The starting design is a 63-residue helical minibinder directed at a ubiquitin-like protease family domain from Synchytrium. All structures here are computed, and every statement about binding is a prediction drawn from a modeled interface, not a measurement.

Target sequence: MPYLSYGDVQLSRDDVELLKAPNWINDSLIEFYYEYLERELFPTSSGICFLRPALVQLIAHQEDPTQLKHALPTDLQHQRAIFCPLTDVTDNSAGGSHWSLLVFFRDTNTFYYYDSYGNYNVPSAKYKLAKLYAAFTNDTSSAPAFAEVTTPSQINGYDCGCYVLAISDILAKRLHSVFSSRKSVEVTGKPGDLAQWNISKLLPPEEIHQYRERVRQLIEELRN

Starting design: KSKEERLRLQIIYSYELAIKKVPPGSPLQQLLKEKASKVPSGNYEQLRTQKREVKKDFRLVFR

The binder meets the target mainly through helices 1 and 3. On helix 1, L9, Q10, Y13 and L17 cover a largely nonpolar target patch formed by L55, L58, H61, L68, H70 and A71, while K3 pairs with target D8. Helix 3 is more polar: Y44 and R48 meet the target's N-terminal segment, and K51, K55 and R59 form salt bridges with target E31 or D27. Near the end of that helix, F58 and F62 rest against target Q57 and H61.

Each trial edits the working design, meaning the best design so far. Edited positions always belong to the binder.

## Trial 1: Position 45

It seems that E45→R, placed in the starting design, is inconsequential for predicted binding. The helix 3 glutamate only grazes target Q10, and arginine finds no lasting partner. Reversing the charge probably matters little because the position is so lightly engaged in this model. The working design is unchanged.

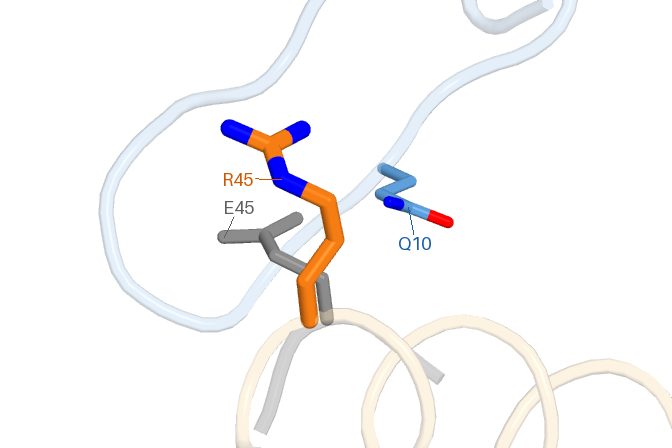
E45→R beside target Q10, with the old side chain in gray, the new one in orange and target residues in blue. Throughout, dashed lines are the polar contacts of just the one model drawn; the discussion ignores those that don't recur across predictions.

## Trial 2: Positions 13 and 45

With Y13→A and E45→Q, predicted affinity is retained from the working design. The tyrosine on helix 1 lies against target L58, L68 and A71, whereas alanine reaches only L58. Glutamine at 45 brushes target Q10 much as glutamate does. The ring appears dispensable despite the surface it covers, a result the contacts do not explain. Neither edit is kept.

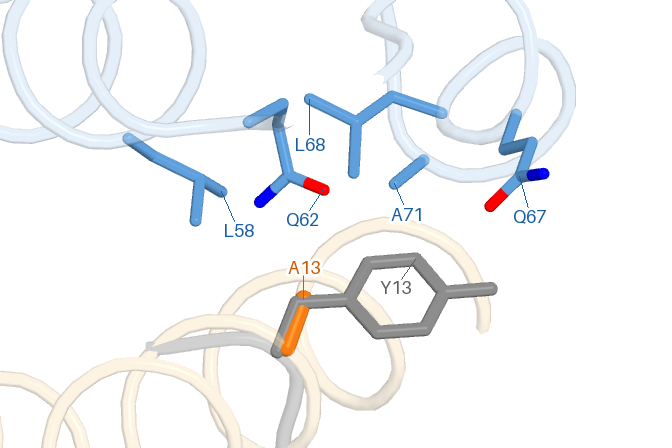
Y13→A with target L58, Q62, Q67, L68 and A71.

## Trial 3: Positions 55 and 58

Taken together, K55→Y and F58→S appear to be binding-neutral in the model. On helix 3, K55 hydrogen-bonds to target S28 and forms a salt bridge with E31. Tyrosine instead lies against target D27, E31 and A54 and hydrogen-bonds to E31. Serine at 58 gives up the phenylalanine's contact with target Q57. The new packing may offset these losses, but neither edit is carried forward.

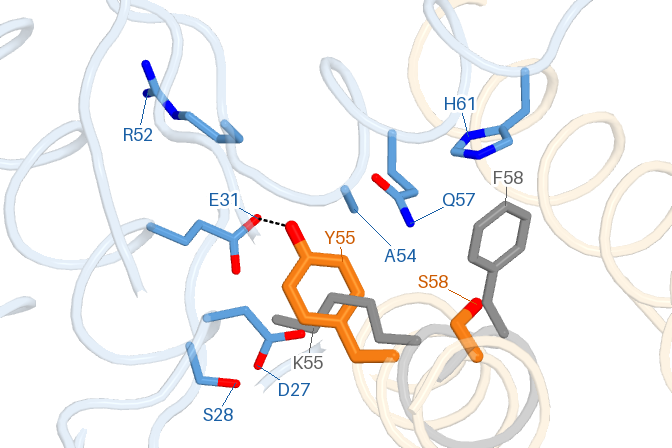
K55→Y and F58→S with target D27, S28, E31, R52, A54, Q57 and H61.

## Trial 4: Positions 9, 48 and 52

Relative to the working design, L9→I, R48→K and R52→N give a predicted equivalent binder of the target. Isoleucine preserves the helix 1 contact with target H70 and A71. R48 hydrogen-bonds to target S5 and the backbone of G7 and V9; lysine retains only the G7 bond and leans on D8. Asparagine at 52 replaces packing against target Q10 with hydrogen bonds to its side chain and backbone. Polar contacts seem to be redistributed along this edge with no net gain, and the edits are dropped.

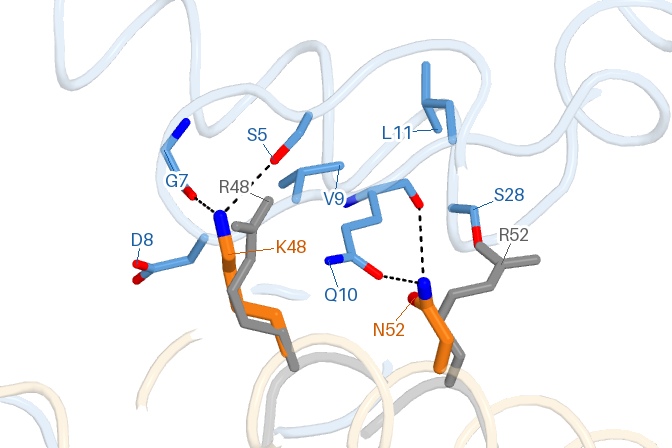
R48→K and R52→N with target S5, G7, D8, V9, Q10, L11 and S28.

## Trial 5: Position 63

The predicted interaction made by the R63→G variant gains strength over the working design. The C-terminal arginine barely reaches target V89, and glycine only skims T90, so local contacts do not account for the gain. Elsewhere, binder K3, L17 and F58 pick up packing against target D8, Q62 and H61, respectively, which may reflect a small adjustment in how the helices sit. This variant becomes the working design.

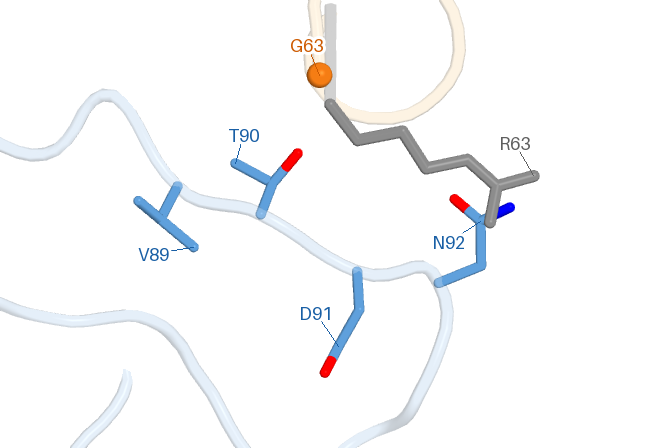
R63→G with target V89, T90, D91 and N92.

## Trial 6: Positions 1 and 3

It seems that K1→V and K3→R, placed in the working design, are favorable to predicted binding. Valine rests on target H70 just as lysine does. At position 3, lysine forms a salt bridge with target D8 alone, while arginine also engages E35 and E38. Binder R6 additionally gains packing on target L72 and P73 and a hydrogen bond to T74.

Arginine's broad guanidinium group suits a cluster of carboxylates, which plausibly outweighs the like charges of nearby target R39 and R52. The two edits are not tested separately, and both are carried forward.

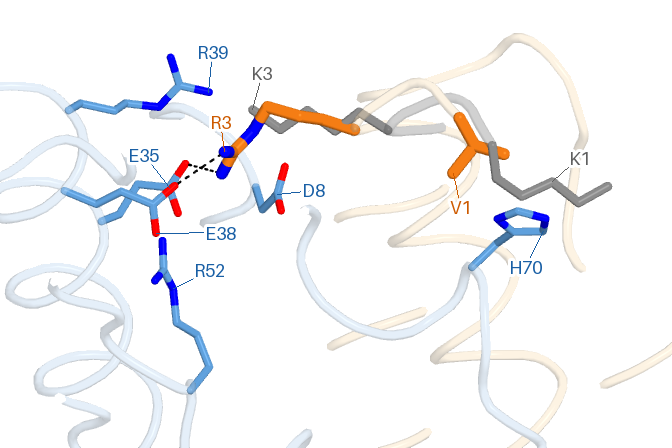
K3→R and K1→V with target D8, E35, E38, R39, R52 and H70.

## Trial 7: Positions 1, 29 and 63

For V1→M, Q29→H and G63→R, computed affinity stays about level with the working design. Methionine maintains the contact with target H70, position 29 on helix 2 has no steady target contact in either form, and the restored arginine grazes target V89. That arginine returns without evident cost cautions against treating glycine as essential at 63. The working design stands.

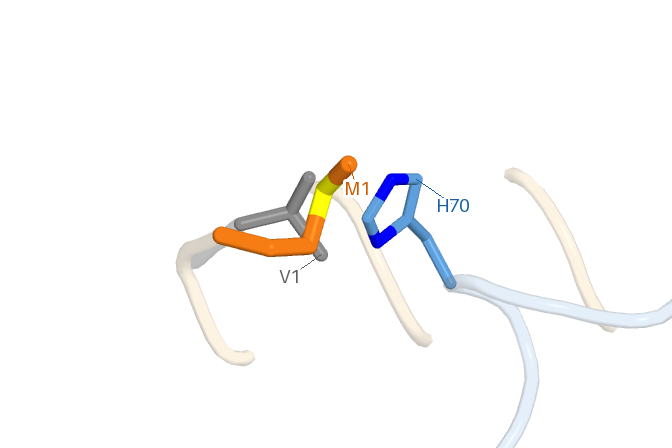
V1→M beside target H70.

## Trial 8: Positions 9, 10 and 44

As a set, L9→D, Q10→M and Y44→L appear neutral for predicted binding. Aspartate at 9 still lies against target H70 and A71, suggesting that this site does not demand a hydrophobic residue. Binder Q10 packs against target L55, L58 and A71 and hydrogen-bonds to the A71 backbone; methionine touches this area only lightly. Leucine at 44 loses the tyrosine's hydrogen bonds to target G7 and D8. The contacts do not show why these losses are tolerated, and none of the edits is kept.

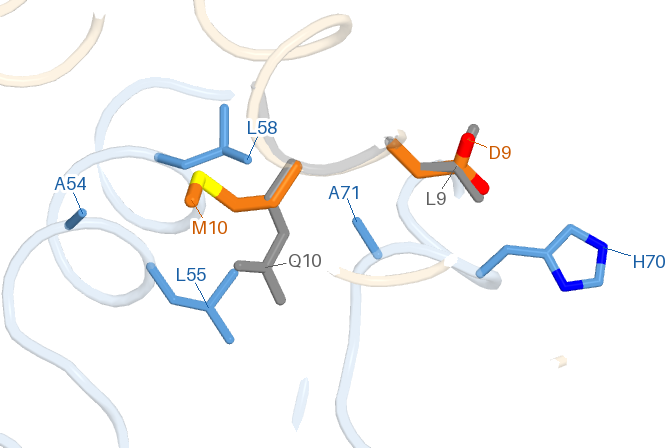
Q10→M and L9→D with target A54, L55, L58, H70 and A71.

## Trial 9: Position 10

Relative to the working design, Q10→D is predicted to make a far poorer binder of the target. The model can no longer place the binder with confidence. Aspartate is shorter than glutamine, cannot ordinarily donate a hydrogen bond to the target A71 backbone, and would bring a charge against target L55 and L58. Since methionine is tolerated without that bond, the charge or shorter reach is the likelier cause. Glutamine stays.

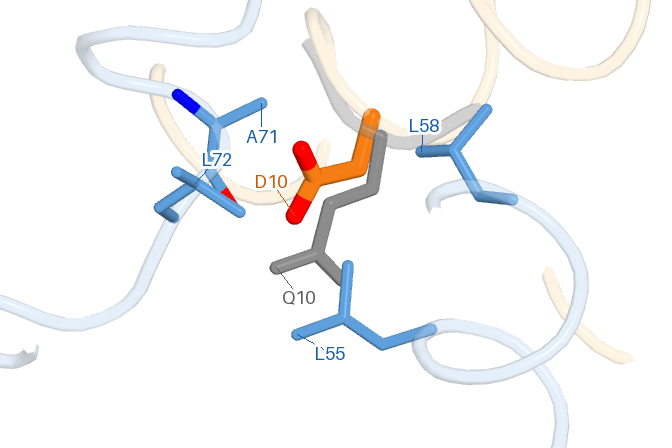
Q10→D, laid onto the earlier design's pose, with target L55, L58, A71 and L72.

## Trial 10: Positions 7 and 44

The modeled interaction of the variant carrying L7→Q and Y44→R keeps the strength of the working design. Glutamine on helix 1 packs against target D8 as leucine does. Arginine at 44 merely brushes target G7 and forms no salt bridge with the neighboring D8. As in trial 8, the tyrosine's hydrogen bonds seem expendable. The pair is not adopted.

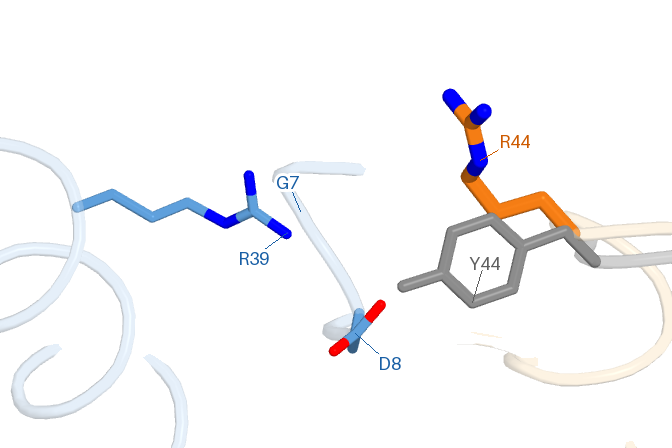
Y44→R with target G7, D8 and R39.

## Trial 11: Positions 3 and 51

It seems that R3→Y and K51→I, placed in the working design, are strongly unfavorable to predicted binding. No reliable binding position emerges. Tyrosine cannot reproduce the salt bridges from R3 to target D8, E35 and E38. Isoleucine likewise cannot supply the K51 salt bridge to target E31 or its hydrogen bond to the D8 backbone. Removing both positive charges from this acidic region is a plausible cause, though their shares are unknown. Both edits are discarded.

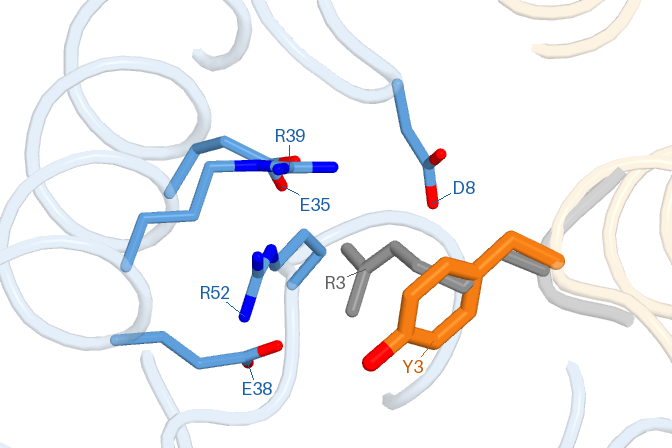
R3→Y, laid onto the earlier design's pose, with target D8, E35, E38, R39 and R52.

## Trial 12: Positions 45, 48 and 62

With E45→R, R48→H and F62→R, predicted affinity is sharply diminished versus the working design. By this stage E45 hydrogen-bonds to target S5 and Q10, and arginine loses those bonds. Histidine at 48 still meets target D8 and Q10 but no longer reaches S5 or the G7 backbone. Arginine at 62 leaves target H61 and only skims W24 and G96.

The binder shifts, and its T49 and R52 lose hydrogen bonds to target Q10. E45→R is neutral in trial 1, which points toward the other edits, although E45 is less engaged there. The working design is retained.

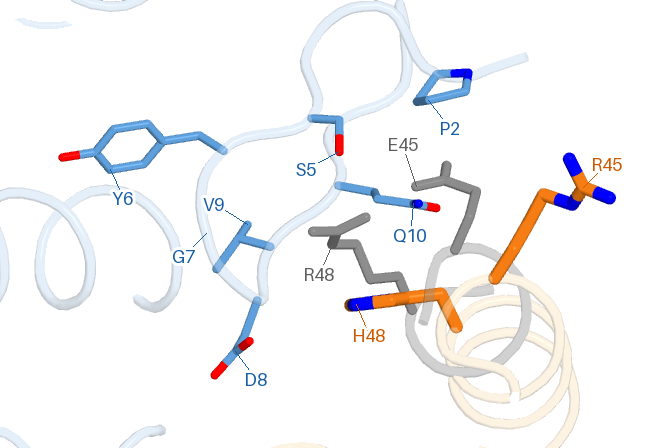
R48→H and E45→R with target P2, S5, Y6, G7, D8, V9 and Q10.

## Trial 13: Positions 6 and 52

Taken together, R6→L and R52→L appear to disfavor binding heavily in the prediction. The binder has no dependable placement. R6 on helix 1 normally lies along target A71, L72 and P73 and hydrogen-bonds to T74. Binder R52 now hydrogen-bonds to target S28 and the Q10 backbone and pairs with D15. Leucine offers neither the reach nor the polar groups for these roles. Asparagine is tolerated at 52 in trial 4, so charge there may not be essential. Both arginines stay.

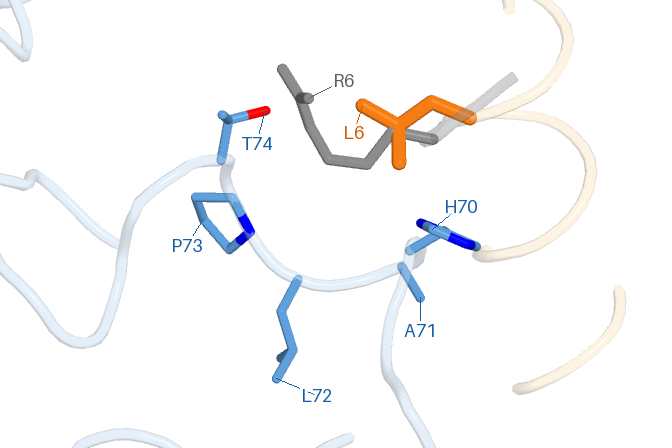
R6→L, laid onto the earlier design's pose, with target H70, A71, L72, P73 and T74.

## Trial 14: Positions 6 and 55

Compared with the working design, R6→F and K55→R yield a much poorer predicted binder. Again the model finds no convincing complex. Phenylalanine is rigid and cannot hydrogen-bond to target T74. Arginine at 55 preserves the charge that pairs with target D27 and E31, and this position accepts tyrosine in trial 3. Together with trial 13, this suggests that losing R6 is the main problem, although no variant isolates it. Neither edit is kept.

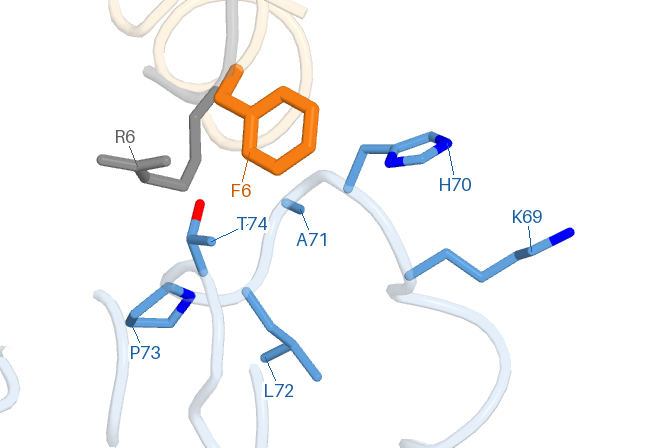
R6→F, laid onto the earlier design's pose, with target K69, H70, A71, L72, P73 and T74.

## Trial 15: Positions 9 and 51

The predicted interaction of the L9→T and K51→G variant loses considerable strength against the working design. Threonine keeps the contact with target H70 and A71, as isoleucine and aspartate do. Glycine loses the lysine's contacts with target D8 and E31, and the binder's K55 salt bridge to target D27 also disappears. Glycine is the likelier culprit, since it removes the whole side chain and tends to destabilize helices. The working design is unchanged.

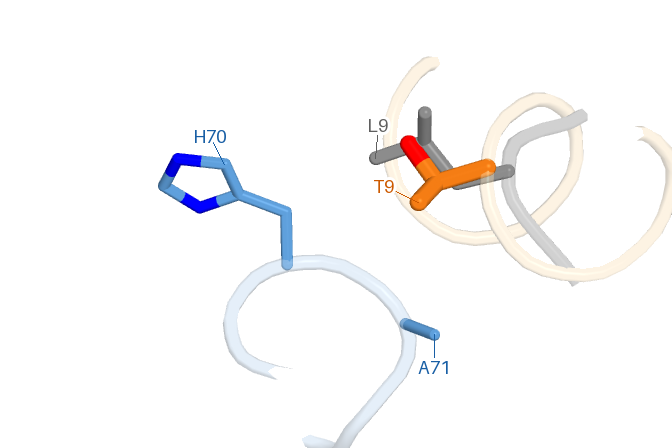
L9→T with target H70 and A71.

## Trial 16: Positions 40, 44 and 51

It seems that P40→A, Y44→R and K51→Y, introduced into the working design, are favorable to predicted binding. Loop position 40 has no stable target contact before or after, and arginine at 44 gives up the tyrosine's contacts with target G7 and D8. Tyrosine at 51 trades the lysine's polar bonds for packing against target A54, while binder K55 gains packing on target E31.

Positive charge at 51 therefore appears unnecessary. A long or aromatic side chain may fill this space better than glycine or the branched isoleucine. Y44→R brings no gain in trial 10, but the benefit cannot be assigned to a single edit. All three are carried forward.

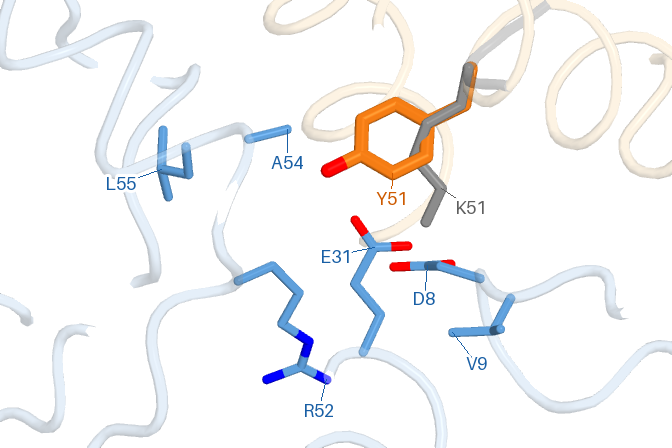
K51→Y with target D8, V9, E31, R52, A54 and L55.

## Trial 17: Positions 10, 58 and 62

For Q10→L, F58→I and F62→P, computed affinity falls far below that of the working design. Leucine still meets target L55 and L58 but loses the packing and hydrogen bond at A71. Isoleucine and proline abandon the contacts that the phenylalanines make with target Q57 and H61, and binder K55 disengages from target D27. Proline may also disrupt the end of helix 3. Because earlier variants tolerate methionine at 10 and serine at 58, the loss of F62 or the combined changes may be responsible. The edits are discarded.

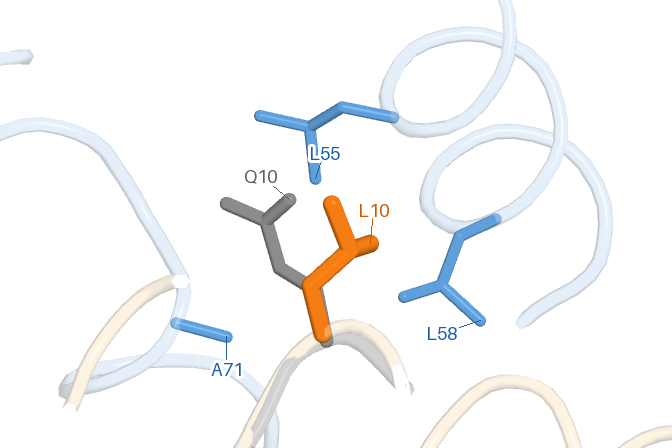
Q10→L with target L55, L58 and A71.

## The final design

The best design is the trial 16 variant, which carries K1→V, K3→R, P40→A, Y44→R, K51→Y and R63→G. It is predicted to bind far better than the starting design, and its interface is modeled with confidence.

Final design: VSREERLRLQIIYSYELAIKKVPPGSPLQQLLKEKASKVASGNREQLRTQYREVKKDFRLVFG

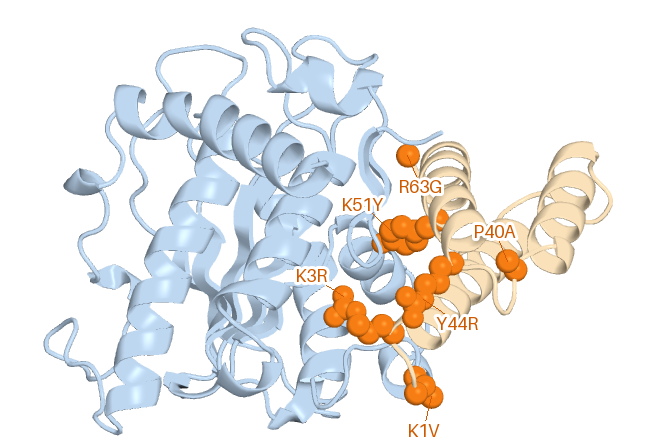
The whole final complex, with the target in pale blue, the binder in pale orange and side chains that differ from the start as orange spheres.

## What the target favors

On helix 1, the predictions favor arginine at 3, facing target D8, E35 and E38, and arginine at 6, lying along target A71 to P73. Position 10 suits a long, uncharged side chain such as glutamine against target L55, L58 and A71. Binder Y13 and L17 extend this packing, though the Y13 ring can be spared.

On helix 3, the favored arrangement has arginine or lysine at 48 reaching the target G7 backbone, a hydrogen-bonding residue at 52 beside target Q10, and tyrosine at 51 against target A54. Binder K55 and R59 complement target D27, with K55 also reaching E31, and F62 covers target H61. Positions 1, 9 and 44 accept varied side chains.

The clearest thing to avoid is aspartate at 10. The predictions also argue against hydrophobic replacements at 3 or 6, glycine or isoleucine at 51, and arginine or proline at 62, though each of these is tested only alongside other edits.